# Mutating a minibinder against dUTP diphosphatase

The target is dUTP diphosphatase, an enzyme that hydrolyses dUTP to dUMP and pyrophosphate.

Target sequence: MNENNFETVTGYEDAWLPRRKTEYSAGYDVKPYKSGVVGVGETKLIETGIKCRINYDEYIQLHLRSSVGIKHNVMLANGTGIIDADYYDNEDNEGHIMIPIRNLGDVPFKYDASERLAQLVIMPYRITASDRTTDKRTGGFGSTGKR

The site is mostly loops. It includes the target's acidic E13 and D14, the hydrophobic W16 and L17, a stretch from Y33 to S35, and the basic R19, K21, K31, R65 and R116.

The binder has 94 residues and meets this surface with its strands and their connecting loops.

Starting binder sequence: MTFKERTKEILIELGKKYGLEEDKDFKVILGDGDGSKAPIIFGYDYESNEFIARYKIKIIVVPYDKDADNEEKRREALKELVKQLIEYIEEAKQ

Co-folded model of the target and the binder:
Amino acid sequence: MNENNFETVTGYEDAWLPRRKTEYSAGYDVKPYKSGVVGVGETKLIETGIKCRINYDEYIQLHLRSSVGIKHNVMLANGTGIIDADYYDNEDNEGHIMIPIRNLGDVPFKYDASERLAQLVIMPYRITASDRTTDKRTGGFGSTGKR
Amino acid sequence: MTFKERTKEILIELGKKYGLEEDKDFKVILGDGDGSKAPIIFGYDYESNEFIARYKIKIIVVPYDKDADNEEKRREALKELVKQLIEYIEEAKQ
């Protein structure tokens, strides 16, 4: 059964849950929890206040909204974010979805909590026939990158 | 008085009619989150031009054009938002 659902993280109970703009939109728009600034050349992990339960044969792609990237000369620090199903409710941060923005422009990037900043797309994935990975996730953002 | 300040005032007034107290039963979030644990959150989506209410996972929206704002139309839209929210909450209790 489909168990996909957006939830708020503890301490962020007043965060707005992501919504799709139209019935044919692939992405769920997400806002930053608080307004802020990404300085020139800075990379900042922007809190959203939300987490997302998905099926374990799915993942979440995190994309910067095209209007934001083009208009402000910013990008995701990791290109396209990949959020695994087992990121949800991890022991470090509950699965708190972060937006890692790198400012490639020549002025500070100011963002407002009332504005949609990124979008989340829920995707299926496949594994190779010989894959036998069974390790459990123990950390939050970036913890799997060391392996 | 700003759009945000007046909208909050109207919602506080409307909330009182239903026995709802600001900071306890609801919070008005029109910008930054502030860590409120109130079960009802009211707000406005500046991109979709909608007043928004949330109770648990339920989101209720009422269209409202901030750029054609006037007191009568704003109050009418907020009354509709609160009405739909209260109806949902009452149904959820059954």
């Amino acid at each position: 059964m489909n168990e996909n659902n957006f939830e708020t993280v503890t301490g962020y109970e007043d965060a707005w849950l992501p919504r799709r703009k139209t019935e044919y939109s692939a992405g769920y728009d997400v806002k930053p929890y608080k307004s802020g600034v990404v300085g020139v050349g800075e990379t900042k992990l922007i809190e959203t206040g939300i987490k997302c339960r998905i099926n374990y044969d799915e993942y979440i792609q995190l994309h910067l909204r095209s209007s934001v990237g083009i208009k402000h000369n910013v990008m995701l620090a990791n290109g396209t974010g990949i959020i695994d199903a087992d990121y949800y409710d991890n022991e470090d941060n509950e699965g708190h979805i972060m937006i890692p923005i790198r400012n490639l422009g020549d002025v500070p990037f100011k963002y407002d909590a009332s504005e949609r900043l990124a979008q989340l797309v829920i995707m299926p994935y496949r594994i190779t026939a010989s894959d036998r990975t069974t390790d459990k996730r123990t950390g939050g953002f970036g913890s799997t990158g060391k392996r | 008085m700003t759009f945000k300040e007046r909208t909050k005032e109207i919602l506080i007034e409307l909330g009182k009619k239903y026995g709802l107290e600001e900071d306890k039963d609801f919070k008005v979030i029109l910008g930054d989150g502030d860590g409120s644990k109130a079960p009802i959150i009211f707000g406005y989506d500046y991109e979709s031009n909608e007043f928004i209410a949330r109770y648990k996972i339920k989101i209720i929206v009422v269209p409202y054009d901030k750029d054609a704002d006037n007191e009568e139309k704003r109050r009418e839209a907020l009354k509709e938002l609160v009405k739909q929210l209260i109806e949902y909450i009452e149904e959820a209790k059954q």

All structures and binding outcomes here are computational predictions, not measurements. Each mutant is made from, and compared with, the current lead, which at first is the starting binder. Mutations always refer to binder positions.

1. D32S, S36N, R54M and I59M together sharply decrease predicted affinity. In the starting binder, loop residues D32 and S36 hydrogen-bond to target S35 and D14, respectively. On the strands, R54 bonds to the backbone of target E13 and A15, and I59 rests against target R19. Methionine cannot replace those arginine bonds, but the mutant has no reliable placement and no single mutation can be blamed.

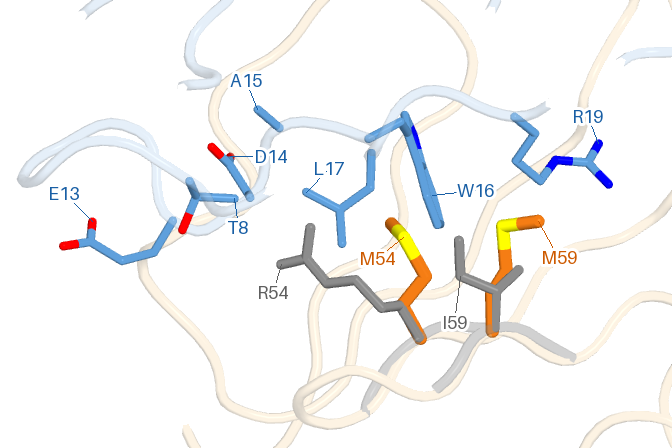
R54M and I59M are overlaid on the earlier pose near target E13, A15 and R19, with old side chains gray, new ones orange and target residues blue. Here and below, any dashes link polar atoms that lie close in one sampled model; the discussion ignores those that don't recur across predictions.

2. R54K increases predicted affinity. Lysine at this strand position keeps the hydrogen bonds to the backbone of target E13 and A15 and the contact with L17, and now also lies against W16. The slimmer side chain may fit better while still donating bonds to backbone carbonyls. This mutant becomes the current lead.

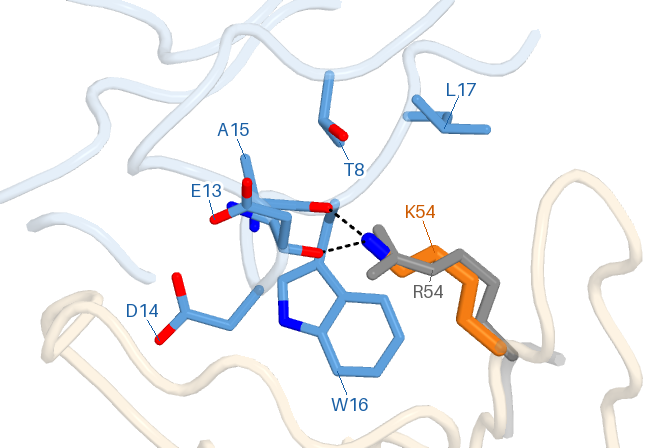
R54K is shown beside target E13, A15, W16 and L17.

3. With D45V and I52V, both in strands, predicted binding is greatly reduced. In the current lead, D45 forms salt bridges with target R19, K31 and R116, while I52 leans on target W16. Valine removes the charge at one position and shortens the side chain at the other. Either could explain why no dependable complex emerges.

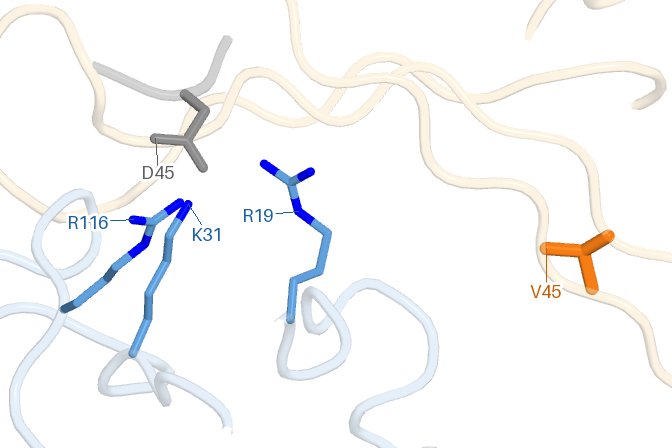
D45V is overlaid on the earlier pose among target R19, K31 and R116.

4. I52K alone causes a large decrease in predicted affinity. A branched hydrophobic strand residue against target W16 gives way to a flexible, charged one, and the binder's placement becomes uncertain. In this background, lysine may be a poor substitute so near the target's basic residues.

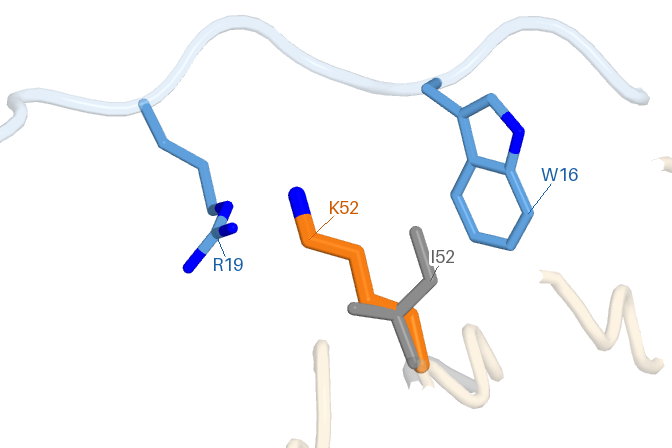
I52K is superimposed on the earlier pose near target W16 and R19.

5. G31I strongly reduces predicted binding. This loop glycine only grazes target A113, so lost contacts hardly explain the result, and the mutant cannot be placed with confidence. Isoleucine may crowd the target or disfavor a backbone shape that glycine allows.

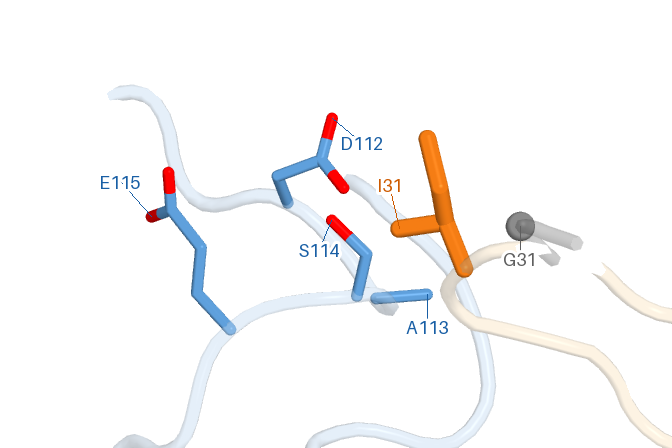
G31I is overlaid on the earlier pose beside target D112, A113, S114 and E115.

6. Predicted affinity falls steeply with S36N and I41L. In the current lead, loop residue S36 bonds through its backbone to target D14, and strand residue I41 sits against target D14 and W16. Both mutations are chemically modest, yet no convincing binding mode remains. Shape may matter around D14, though the two effects are not separated.

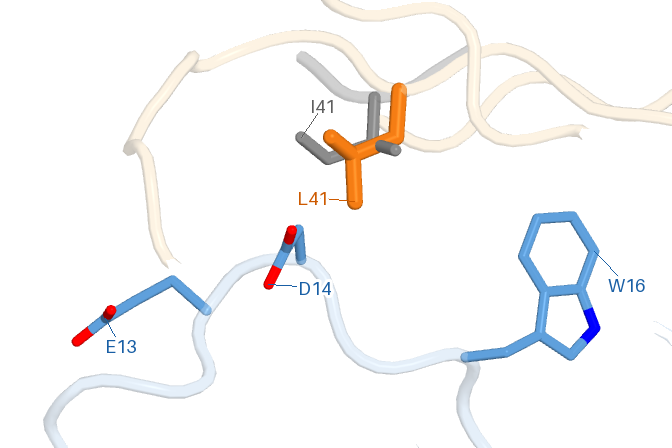
I41L is shown with target E13, D14 and W16.

7. G33K with K54L greatly decreases predicted affinity. Binder G33 ties its loop to target Y33 by a hydrogen bond between backbones, and K54 reaches the backbone of target E13 and A15. Leucine has no side-chain donor, and replacing glycine may strain the loop. The mutant's structure is too uncertain to tell these apart.

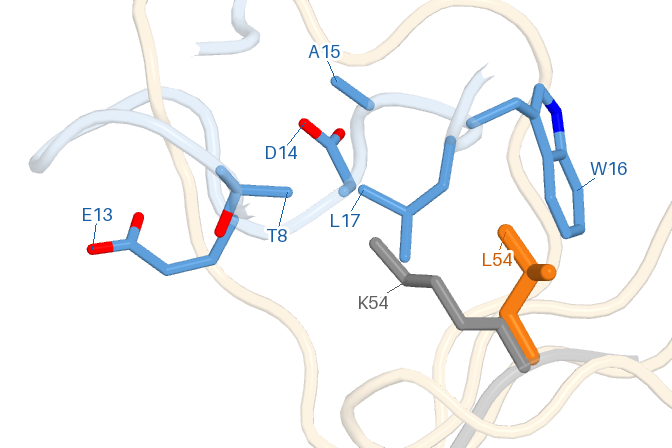
K54L is placed on the earlier pose near target E13, A15, W16 and L17.

8. For I29L, D45Y, S48Q and I57M, predicted binding is much reduced. Strand residue L29 keeps the contact with target D14, while loop residues Q48 and M57 make only glancing contacts, as their predecessors do. Binder Y45 lies against target W16, R19 and K31, but the aspartate's salt bridges are gone. That loss is the likeliest cause, though it is not isolated. The R54K mutant remains the current lead.

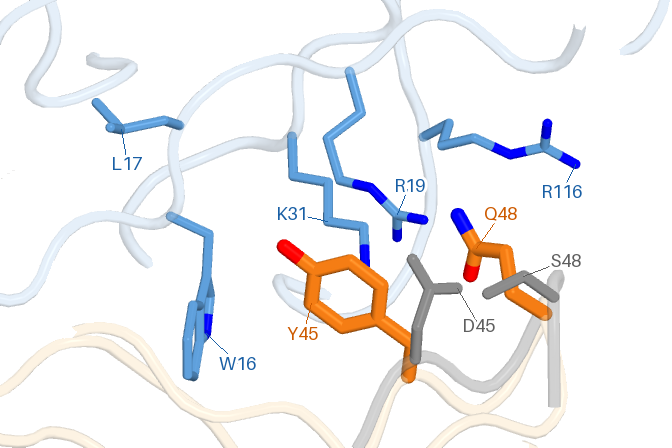
D45Y and S48Q are shown with target W16, R19, K31 and R116.

9. D34T and S48D, both in loops, improve predicted binding. Binder D34 holds a negative charge close to target D14. Threonine removes it, keeps the backbone bonds to target D14 and Y33, and adds a side-chain hydrogen bond to D14. Where binder S48 merely brushes target R19 and R116, aspartate forms salt bridges with both and with K21. Either change could help by matching the local charge, and both are carried forward.

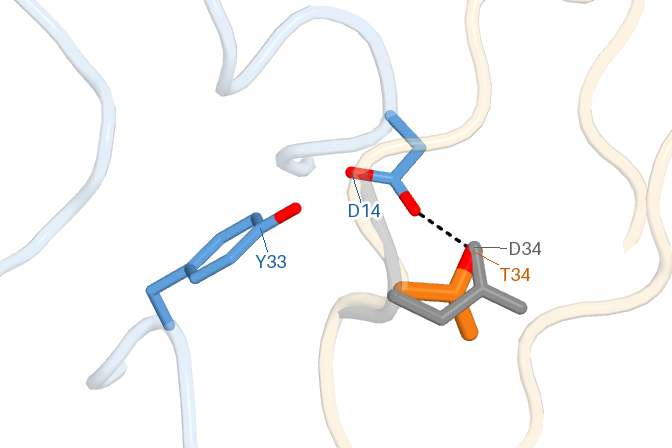
D34T is shown beside target D14 and Y33.

10. With K8E, I52K, I59T and R74M, predicted affinity increases. Helix positions 8 and 74 have no persistent target contact before or after. On the strands, T59 keeps the contact with target R19, and K52 keeps that with target W16 despite approaching the like charge of K31. These contacts do not explain the gain. Since I52K alone is harmful in mutant 4, its effect appears to depend on context; perhaps a more negative binder tolerates it. All four mutations enter the current lead.

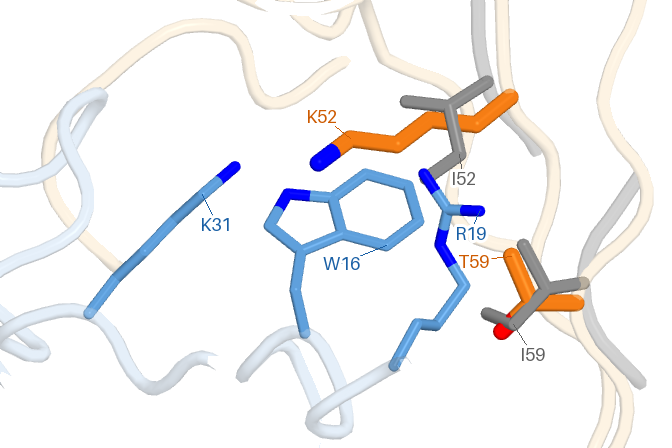
I52K and I59T are shown with target W16, R19 and K31.

11. E47W, K52Y, I57N and T59E sharply reduce predicted binding. In the current lead, loop residue E47 forms salt bridges with target R65 and R116, which tryptophan cannot do. The other mutations alter residues that meet target W16 and R19 or skim N5, F6 and L17. Losing the acid is a plausible cause, but the mutant gives no trustworthy complex to inspect.

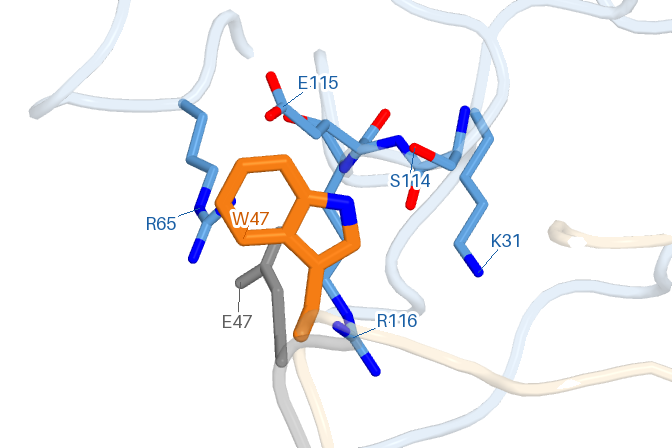
E47W is overlaid on the earlier pose near target R65 and R116.

12. A large decrease in predicted affinity follows G33E, I41Y, F42Y and A53D. Glutamate replaces the glycine bonded to target Y33, adding negative charge to the loop beside target D14. Tyrosine adds bulk where binder I41 meets target D14 and W16. Strand residues F42 and A53 have little contact with W16, so changing them might instead disturb the fold. The binding mode is unresolved, as is the cause.

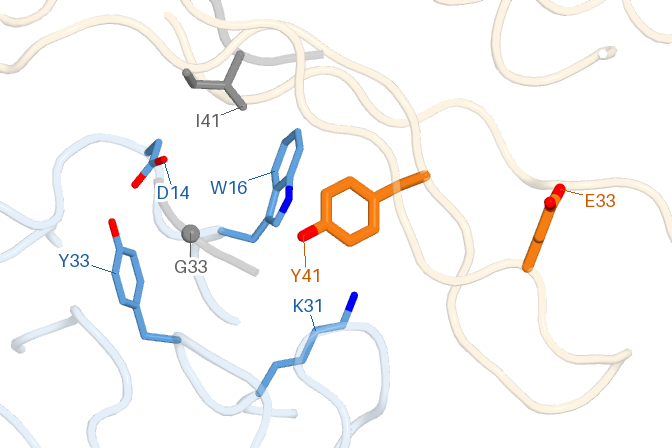
I41Y and G33E are superimposed on the earlier pose near target D14, W16, K31 and Y33.

13. E50K and I57M leave predicted binding greatly reduced. Strand residue E50 pairs with target R19, whereas loop residue I57 is peripheral. No reliable placement is found. Reversing the charge beside R19 is the more obvious suspect, although a contribution from methionine cannot be excluded.

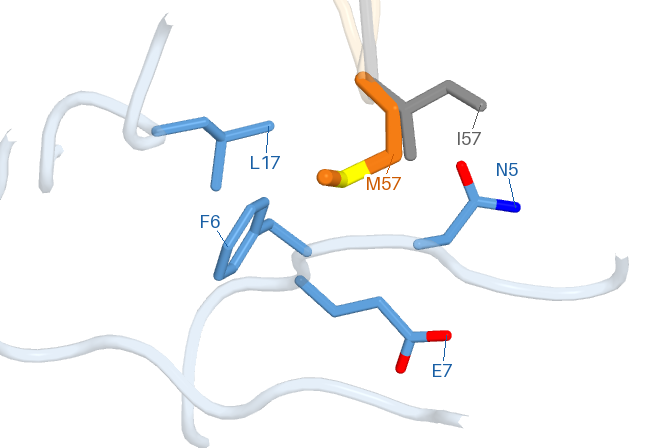
I57M is overlaid on the earlier pose beside target N5, F6, E7 and L17.

14. T34D and T59I, which restore two starting residues, strongly decrease predicted affinity. Binder D34 again faces the like charge of target D14, and loses both threonine's side-chain bond to D14 and the backbone bond to target Y33. Binder I59 still touches target R19 and adds L17. The contacts point to position 34, consistent with mutant 9, though neither mutant changes it alone.

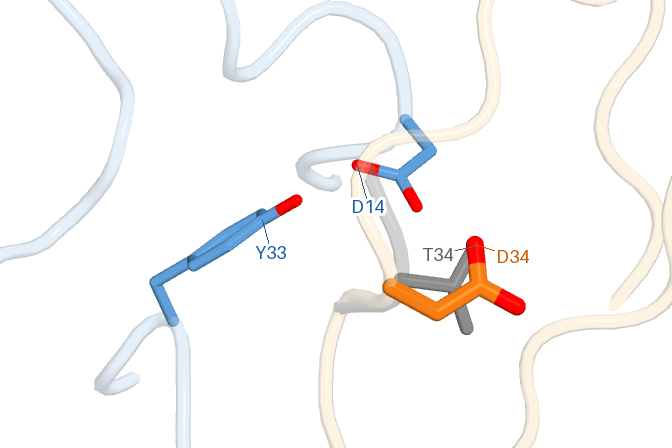
T34D is shown next to target D14 and Y33.

15. Predicted binding is heavily reduced by F42V, D45Y, E47T and A53W. Binder D45 and E47 together supply salt bridges to target R19, K31, R65 and R116, and both replacements are neutral. Strand positions 42 and 53, at the fringe of target W16, also change considerably in size. Lost charge pairing or altered packing could account for the uncertain placement.

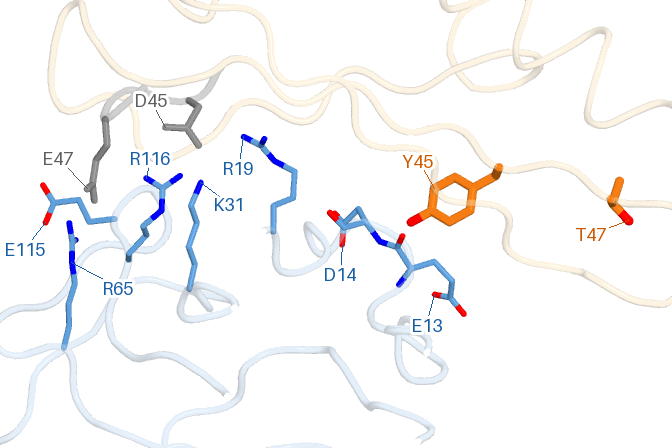
D45Y and E47T are placed on the earlier pose among target R19, K31, R65 and R116.

16. K37N with K56R produces a large decrease in predicted affinity. Both sit in binder loops, where K37 forms a salt bridge with target E13 and K56 lightly contacts target L17. Losing the bridge seems more consequential than exchanging one basic residue for another, but the mutant has no well-defined binding mode to confirm this. Neither mutation is kept.

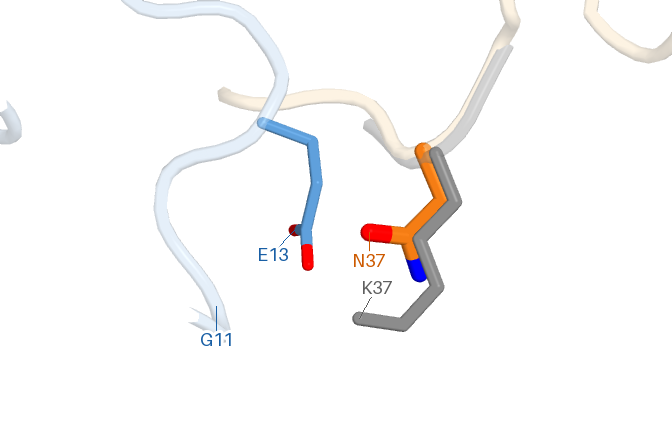
K37N is overlaid on the earlier pose near target G11 and E13.

The best design overall is mutant 10, with predicted binding greatly improved over the start and a confidently modelled interface. It carries K8E, D34T, S48D, I52K, R54K, I59T and R74M.

Final binder sequence: MTFKERTEEILIELGKKYGLEEDKDFKVILGDGTGSKAPIIFGYDYEDNEFKAKYKIKTIVVPYDKDADNEEKMREALKELVKQLIEYIEEAKQ

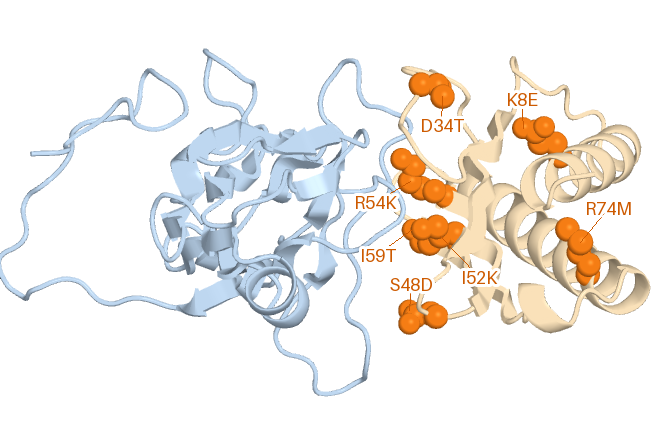
The final complex shows the target in pale blue and the binder in pale orange, with side chains that differ from the start as orange spheres.

Against this target, the predictions favor acidic side chains facing the basic patch. Binder D45, E47, D48 and E50 collectively pair with target R19, K31, R65 and R116. Every mutant that removes one of these acids fares much worse, although each also carries other mutations.

Near target E13 and D14, the favored chemistry changes. The binder loop from 31 to 37 does best with glycines at 31 and 33, a neutral hydrogen-bonding threonine at 34, and lysine at 37 opposite E13. Much of this loop's contact runs through its backbone, with D32 adding bonds to target S35.

Around target W16 and L17, the best predicted arrangement has isoleucine at binder position 41 and lysine at 54, which combines packing with hydrogen bonds to the target backbone. R54K is the only gain traced to a single mutation, while lysine at 52 appears acceptable only in a suitable background. The predictions argue against neutralizing or reversing the acidic cluster, putting negative charge beside target D14, removing the donor at binder position 54, and replacing the loop glycines with larger residues.